# Substitutions in a nanobody directed at conjugal transfer protein TraR

The target is conjugal transfer protein TraR from Gammaproteobacteria.

Target sequence: MNEQLKQQLHLQLQQMLESLLAQIAAQTSDVQVVELDQSRLGRLSRIDALQGQQMELETARRKQHQLQVIEGALLRINSDEYGSCFVCGEDIDLNRLMFDPTVTRCINCS

Starting nanobody, numbered sequentially along the chain: QVQLVESGGGSVQAGGSLRLSCAASGVTGNLRVVGWFRQAPGKQREFVAAILLRVGQEYYADSVKGRFTITRDNAKNTMYLQMDSLKPEDTAVYYCNAIVQLGGGDYPFYWGQGTQVTVSS

Predicted structure:
């Protein structure tokens, strides 16, 4: 992989990181446990509140996973380990990397 | 029990400098990201700067690049934001942030209480 292309993918990864961190900042909250006031809401309203809490937790877990894969890609691109399939060792197609620079597997191993 | 405490905020005229500090305590996992975010009145909190500790690189928002510098003192568990060439649009509450890796793939985010920075023209 030539240095100009590697720099382009590195910039794309940095932009993905900054966007993710901006999204995390906009949430303004950590993952929290919600206590429900059962005396006022009734059983069906309590179920709706619990479902809302689960969706927020799933969104946070997805952002945490995104951070993990971006971190991994940045580590690989900085150490000359970038662009090889983790399973078969062959080069990952450039169009896959241009679309998602965090992928670790070629199309055949996906 | 991760606690982050910011300090160093204050008022300064445009063109001036401030240095923010963030002391971390109670870190029980593998510290992965340390950073600074800010929130102006009526706006969403926005990214300012971060260090990805495993990568060993610093990242900056475009609006502060070249003016702000993030550093870390490992011996003191403290990170810093040196802010030079301050502008009125830098006025905000600044929050430090830490992202810790726990076992099982959890990456909890921790925030400090914030420190006010005011830049007057």
């Amino acid at each position: 992989m030539n240095e100009q292309l590697k720099q382009q993918l590195h910039l794309q990864l940095q932009q993905m990181l900054e966007s993710l961190l901006a999204q995390i900042a906009a949430q303004t909250s950590d993952v929290q446990v919600v206590e429900l006031d059962q005396s006022r809401l009734g059983r069906l309203s309590r179920i709706d509140a619990l479902q809302g809490q689960q969706m927020e937790l799933e969104t946070a877990r997805r952002k945490q996973h995104q951070l993990q894969v971006i971190e991994g890609a940045l580590l690989r691109i900085n150490s000359d380990e970038y662009g090889s399939c983790f399973v078969c060792g062959e080069d990952i197609d450039l169009n896959r990397l241009m679309f998602d620079p965090t992928v670790t597997r070629c199309i055949n191993c996906s | 029990q991760v606690q982050l405490v910011e300090s160093g905020g204050g008022s300064v005229q445009a063109g001036g400098s401030l240095r923010l500090s963030c002391a971390a305590s109670g870190v029980t996992g593998n510290l992965r990201v340390v950073g600074w975010f800010r929130q102006a009145p009526g706006k969403q909190r926005e990214f300012v700067a971060a260090i990805l500790l495993r990568v060993g690189q610093e990242y900056y928002a475009d609006s502060v690049k070249g003016r702000f510098t993030i550093t870390r003192d490992n011996a003191k568990n403290t990170m810093y934001l040196q802010m030079d060439s301050l502008k009125p649009e830098d006025t905000a509450v600044y929050y430090c942030n830490a992202i810790v890796q726990l076992g099982g793939g959890d990456y909890p985010f921790y925030w400090g209480q914030g420190t006010q920075v005011t830049v007057s023209s």

All structures and changes in binding described here are computed, not measured.

## 1. I99F and F109Q

Applied to the starting binder, I99F and F109Q are predicted to be highly beneficial for binding. In CDR3, Ile99 rests on target Leu67, whereas Phe99 also reaches target Ile24 and Gln64, a surface that Phe109 covers and Gln109 only grazes. Binder Arg45 and Gln101 gain hydrogen bonds, while the Tyr107 backbone loses its bond to target Gln64. A ring may cover this largely nonpolar patch better from position 99, though neither substitution is tested alone. This mutant becomes the current lead.

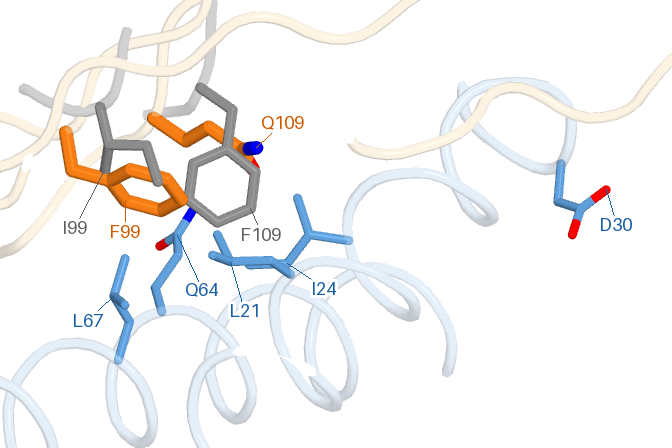
I99F and F109Q near target Ile24, Gln64 and Leu67, with old side chains gray, new ones orange and target residues blue. In every panel, a dashed line is a polar contact in that particular model; the description keeps to bonds found in a majority of the models.

## 2. L52D, F99Q and Y107N

The L52D, F99Q and Y107N mutant is predicted to bind far worse and is dropped. In the current lead, Leu52 lies against target Leu17, Phe99 against target Ile24, Gln64 and Leu67, and Tyr107 against target Gln64, Leu67 and Gln68. The mutant cannot be placed reliably, so its contacts are unknown, but these polar replacements plausibly remove too much hydrophobic surface.

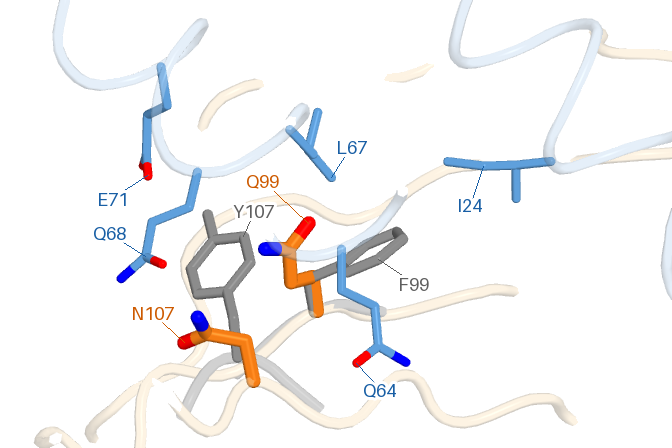
Y107N and F99Q laid onto the earlier design's pose, near target Ile24, Gln64, Leu67, Gln68 and Glu71.

## 3. Q57E and Y107L

Introducing Q57E and Y107L increases the predicted affinity. In CDR2, Gln57 only brushes the target, whereas Glu57 hydrogen-bonds to target His10, Gln14 and Asn78, all able to donate to a carboxylate. Leu107 keeps the tyrosine's packing on target Gln68 but not its other contacts, and binder Arg32 gains a salt bridge to target Glu71. The new polar contacts may outweigh the lost packing. Both substitutions are carried forward.

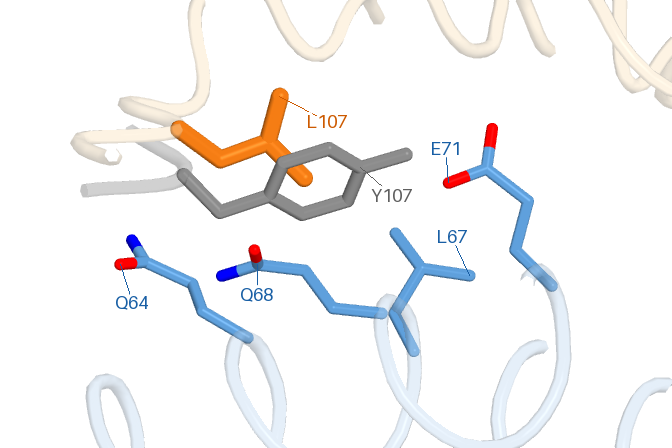
Y107L beside target Gln64, Leu67, Gln68 and Glu71.

## 4. L52M and F99Y

For L52M with F99Y, the prediction is little change in binding. Binder Met52 retains the leucine's contact with target Leu17 and extends to target Glu71, while Tyr99 sits on target Ile24 and Leu67 as the phenylalanine does. These conservative replacements appear to preserve the packing without improving it, and the current lead stands.

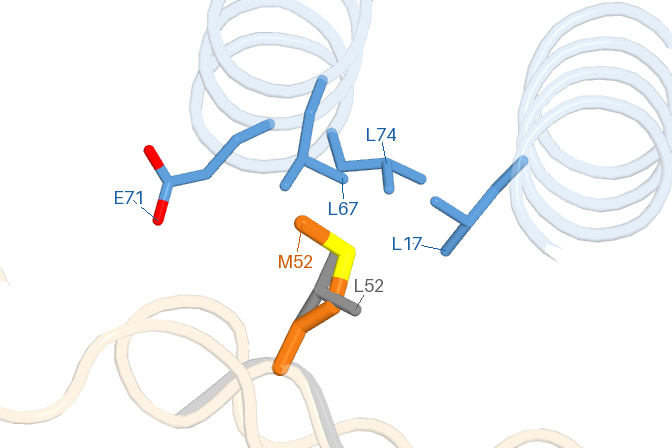
L52M among target Leu17, Leu67, Glu71 and Leu74.

## 5. F99W and L107G

F99W and L107G together are predicted to be detrimental to binding. Binder Trp99 keeps target Leu67 but exchanges Ile24 for the polar Gln64. Gly107 has no side chain to replace the leucine on target Gln68, and binder Arg54 loses its salt bridge to target Glu71. Poorer packing and a more flexible CDR3 could both contribute. Neither substitution is kept.

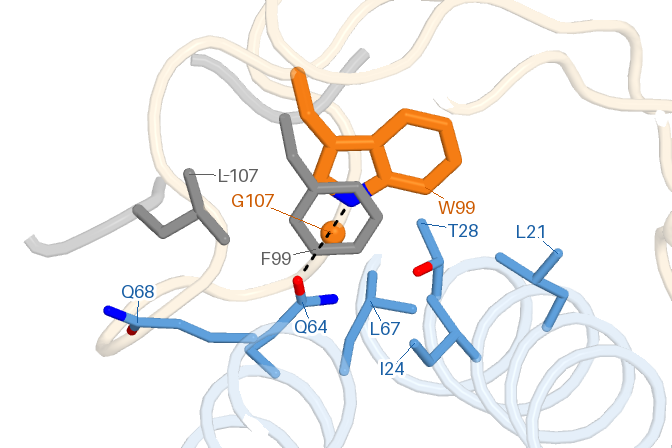
F99W and L107G near target Ile24, Gln64, Leu67 and Gln68.

## 6. R32I, V33L and D106E

The R32I, V33L and D106E mutant is predicted to bind better and becomes the current lead. In CDR1, Ile32 gives up the arginine's salt bridge to target Glu71, while Leu33 spans target Leu21 and Leu67, where valine reaches only Leu67. Glu106 in CDR3 skims target Gln64. Binder Tyr59 adds packing on target Leu21, and binder Leu107 on target Gln64 and Leu67. Fuller burial of the target's leucines is a plausible cause, although the credit belongs to the set.

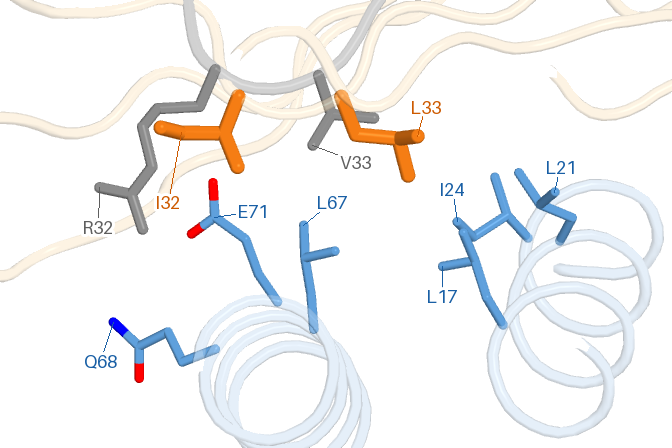
V33L and R32I facing target Leu21, Leu67 and Glu71.

## 7. I32W, L52V and Y110R

Introducing I32W, L52V and Y110R sharply decreases the predicted affinity. Binder Trp32 meets target Gln68 and Glu71 more fully than isoleucine, but the shorter Val52 nearly loses target Leu17. Binder position 110 has no stable contact before or after. New packing on polar residues may be poor compensation for uncovering a leucine. The current lead is retained.

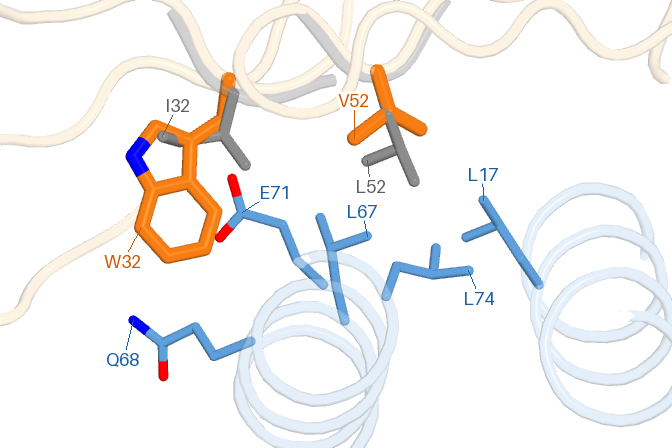
I32W and L52V near target Leu17, Gln68 and Glu71.

## 8. L52R, F99Y and G105S

For L52R, F99Y and G105S, the prediction is greatly reduced binding. Binder Arg52 still touches target Leu17, adds Leu74 and forms a salt bridge with Glu71, but binder Arg54 loses its own bridge to that glutamate. The pose shifts, separating binder Tyr99 and Phe37 from target Ile24, and binder Ala50 from target Leu21. Ser105 preserves the backbone hydrogen bond to target Gln68. A long, charged side chain among the target's leucines may drive the shift, though it is not tested alone. The mutant is discarded.

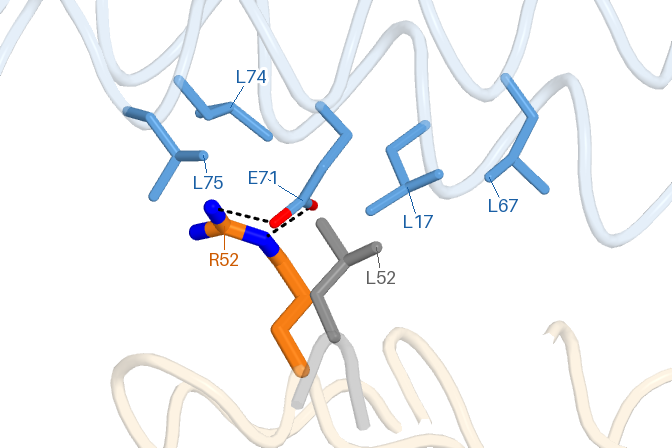
L52R among target Leu17, Glu71 and Leu74.

## 9. I32W and Y59F

Applied to the current lead, I32W and Y59F are predicted to impair binding. Binder Trp32 packs against target Leu67, Gln68 and Glu71 and hydrogen-bonds to the last, while Phe59 trades target Leu21 for Glu18. Binder Leu33, Phe37 and Ala50 lose target Leu67, Ile24 and Leu21, respectively. The added contacts seem to come at the expense of the hydrophobic center, and neither substitution is adopted.

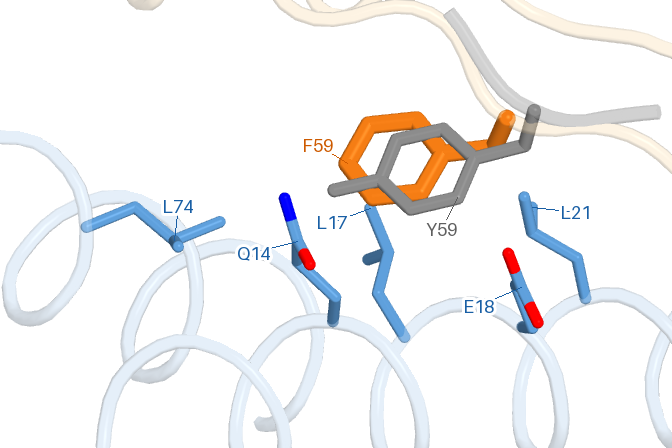
Y59F beside target Gln14, Leu17, Glu18 and Leu21.

## 10. L31I and Q109E

The L31I and Q109E mutant shows no predicted gain or loss in binding. Binder position 31 makes no lasting contact with either side chain, and Glu109 hydrogen-bonds to target Gln27 as glutamine does, suggesting that this neutral partner accepts either amide or carboxylate. Binder Leu33 loses target Leu21 without evident cost. The current lead is unchanged.

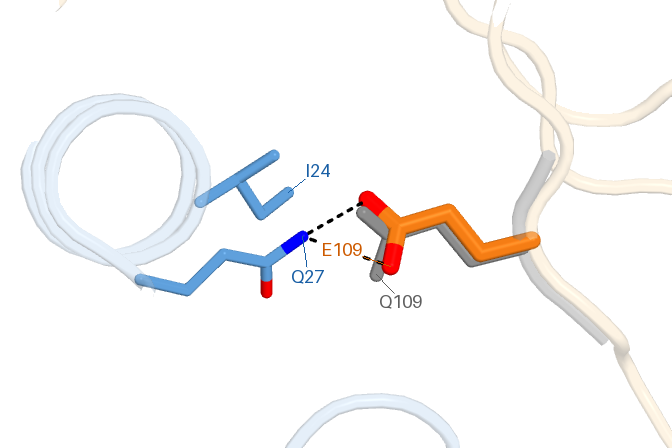
Q109E near target Ile24 and Gln27.

## 11. N30G, L107Q and P108R

Introducing N30G, L107Q and P108R leaves the predicted affinity about the same. Binder Gln107 loses target Leu67 but keeps the packing on target Gln64 and Gln68 and the backbone hydrogen bond to Gln64. Binder positions 30 and 108 have little or no contact either way. This glutamine-rich edge of the site apparently tolerates polar side chains, but the mutant is not carried forward.

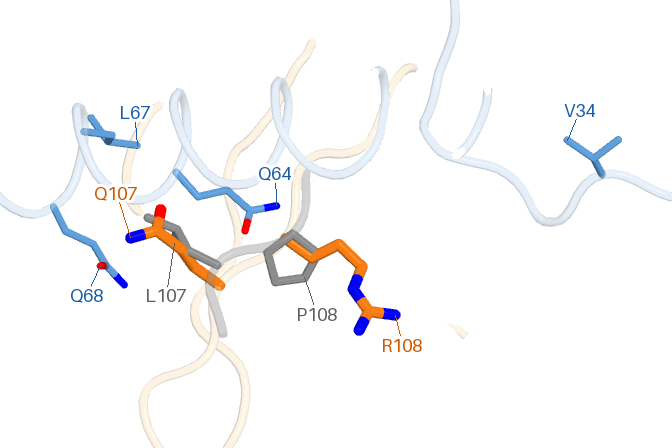
L107Q and P108R beside target Gln64, Leu67 and Gln68.

## 12. Y59H, N97H and Y110D

For Y59H, N97H and Y110D, the prediction is reduced binding. The smaller, more polar His59 keeps target Gln14 and Leu17 but no longer reaches Leu21. Binder His97 loses the asparagine's faint contact with target Ile24, and Asp110 has no steady partner. The pose moves, and despite new packing elsewhere, binder Phe37, Arg45 and Ala50 each lose a contact. A looser hold around target Leu21 and Ile24 may be responsible. The current lead stays.

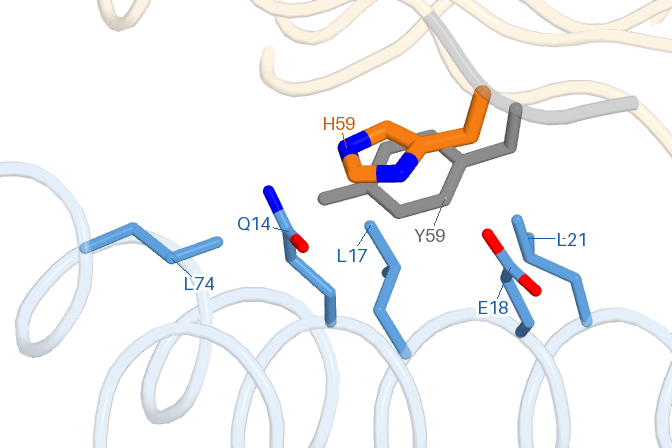
Y59H beside target Gln14, Leu17 and Leu21.

## 13. R54K and L107A

R54K and L107A together are predicted to be neutral for binding. In CDR2, Lys54 lies against target Leu75 in place of the arginine's salt bridge to target Glu71. Binder Ala107 loses target Leu67 but retains its backbone hydrogen bond and the contacts with target Gln64 and Gln68, while binder Glu106 gains a hydrogen bond to that same Gln64. The losses appear either minor or compensated. Neither substitution is kept.

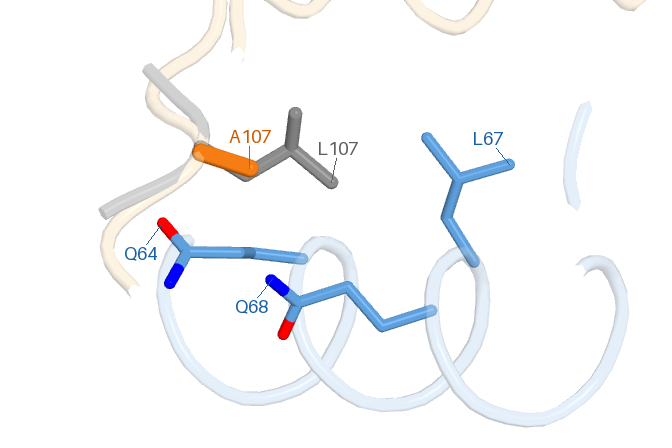
L107A facing target Gln64, Leu67 and Gln68.

## 14. V55F and L107A

The V55F and L107A mutant is expected to bind worse and is dropped. In CDR2, Phe55 keeps the valine's contacts with target Leu74 and Leu75 and adds Glu71, while binder Ala107 now packs only against target Gln64. Because L107A is tolerated in mutant 13, suspicion falls on the bulky ring beside a charged residue, or on the combination. The contacts do not settle the cause.

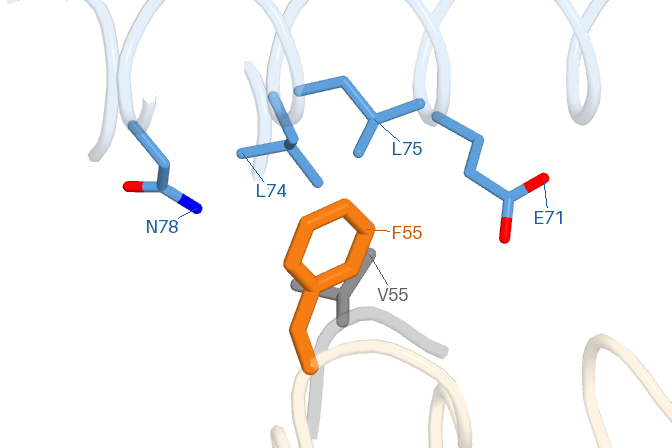
V55F near target Glu71, Leu74, Leu75 and Asn78.

## 15. A50R and E106R

Introducing A50R and E106R greatly lowers the predicted affinity. In the current lead, the small Ala50 sits directly on target Leu21, whereas Glu106 is peripheral. No dependable pose emerges for the mutant. Arginine at position 50 would probably crowd the interface and bury a charge, although the charge reversal at 106 may also contribute. The mutant is set aside.

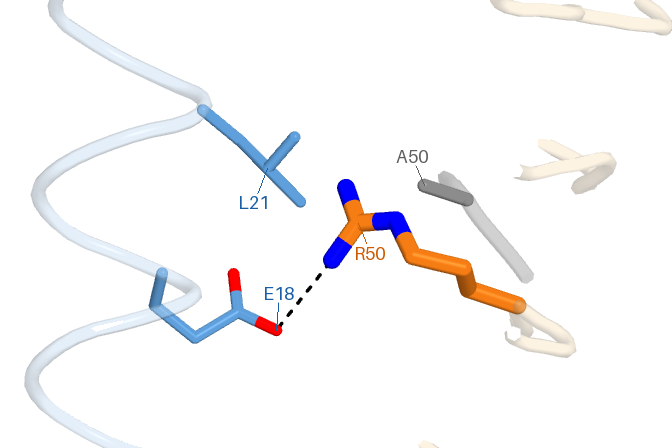
A50R beside target Glu18 and Leu21.

## 16. I32V and L107Y

For I32V with L107Y, the prediction is essentially unaltered binding. Binder Val32 settles on target Leu67, and Tyr107 adds a hydrogen bond to target Glu71 while keeping the leucine's contacts. The backbone of binder Gly105 loses its bond to target Gln68, which may offset those gains. The current lead remains in place.

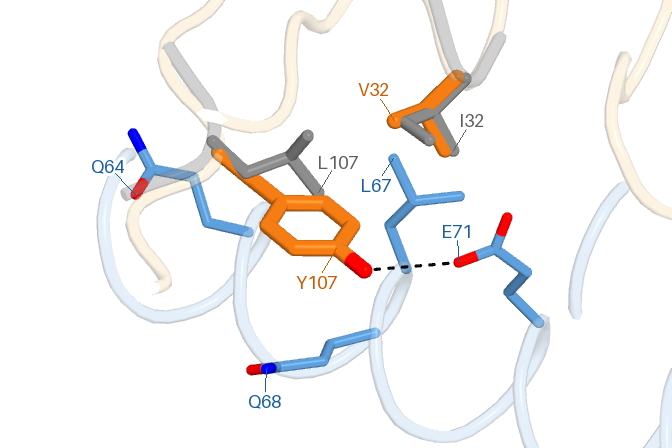
L107Y and I32V near target Gln64, Leu67, Gln68 and Glu71.

## 17. E106P and Q109E

Applied to the current lead, E106P and Q109E are predicted to be neutral for binding. Binder Pro106 gives up only a glancing contact with target Gln64, and Glu109 again holds the hydrogen bond to target Gln27. The backbone bond from binder Gly105 to target Gln68 disappears, suggesting that it is not essential. Neither substitution is adopted.

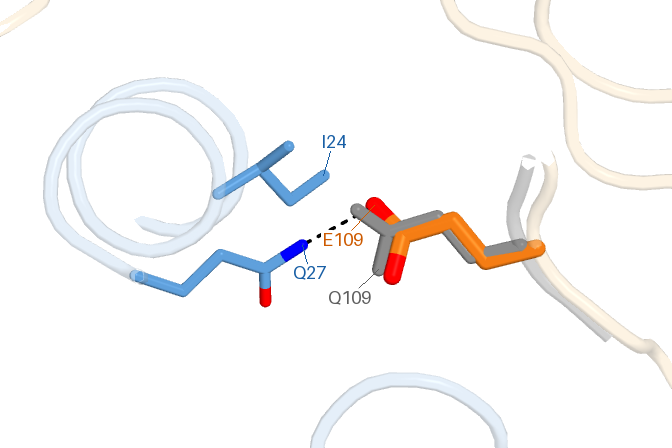
Q109E alongside target Ile24 and Gln27.

## 18. R54H and G105T

The R54H and G105T mutant brings neither gain nor loss in modelled binding. Binder His54 only grazes target Glu71 and Leu75, so the salt bridge is gone, although binder Leu52 now touches that glutamate. Thr105 keeps the hydrogen bond to target Gln68, presumably because the backbone makes it. As in mutant 13, the salt bridge appears dispensable. The current lead stands.

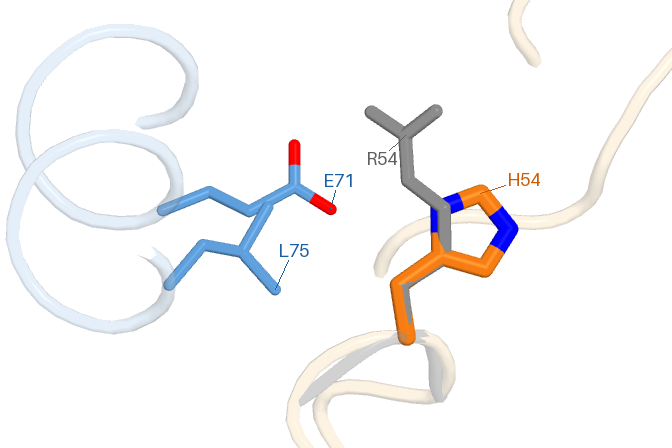
R54H near target Glu71 and Leu75.

## 19. F99L and L107F

Introducing F99L and L107F decreases the predicted affinity. Binder Leu99 exchanges target Ile24 for Gln64, as Trp99 does in mutant 5. Phe107 lies against target His65 and Gln68, losing Leu67 and the backbone bond to Gln64. Despite some new contacts elsewhere, binder Leu33 loses target Leu67, and binder Ala50 and Tyr59 lose target Leu21. Thinner coverage of the hydrophobic center is the likely cost, and the mutant is not kept.

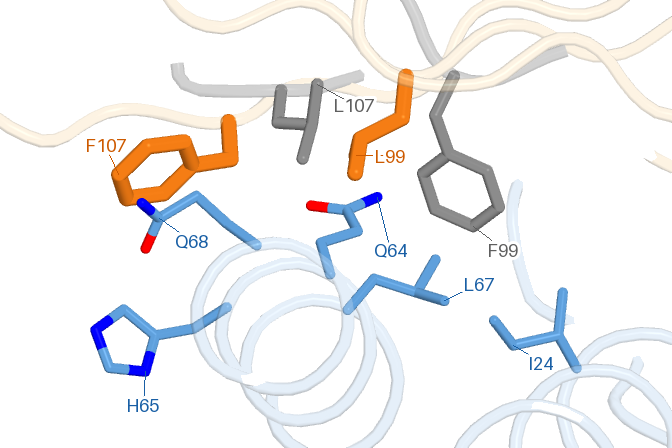
L107F and F99L near target Ile24, Gln64, His65, Leu67 and Gln68.

## The final design

The best design overall is mutant 6, which carries R32I, V33L, Q57E, I99F, D106E, Y107L and F109Q. It is predicted to bind far better than the starting nanobody, with a confidently modelled interface.

Final sequence: QVQLVESGGGSVQAGGSLRLSCAASGVTGNLILVGWFRQAPGKQREFVAAILLRVGEEYYADSVKGRFTITRDNAKNTMYLQMDSLKPEDTAVYYCNAFVQLGGGELPQYWGQGTQVTVSS

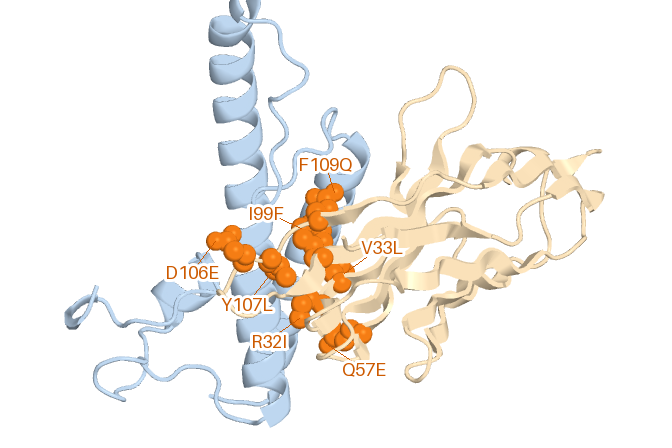
The final complex, with the target pale blue, the binder pale orange and side chains that differ from the start as orange spheres.

## What the predictions favor in a TraR binder

The predictions favor close hydrophobic coverage of the helical surface formed by target Leu17, Leu21, Ile24 and Leu67. The binder supplies this through Leu33, Ala50, Leu52, Tyr59 and Phe99, supported by framework Phe37, Phe47 and Trp111. Binder position 99 appears to suit a phenylalanine-sized ring that reaches target Ile24, position 52 leucine or methionine, and position 50 a small side chain. At the margins, compact Val55 covers target Leu74 and Leu75, and Glu57 accepts hydrogen bonds from target His10 and Gln14.

Binder positions 54 and 105 to 109 are more permissive, although mutants with glycine, asparagine or phenylalanine at 107 fare worse. Since the substitutions are tested in groups, individual preferences remain inferences. With that caution, the predictions argue against charge at binder positions 50 and 52, shortening Leu52, large aromatics at 32 and 55, replacing Tyr59, and adding peripheral contacts at the expense of packing on target Leu21 and Ile24.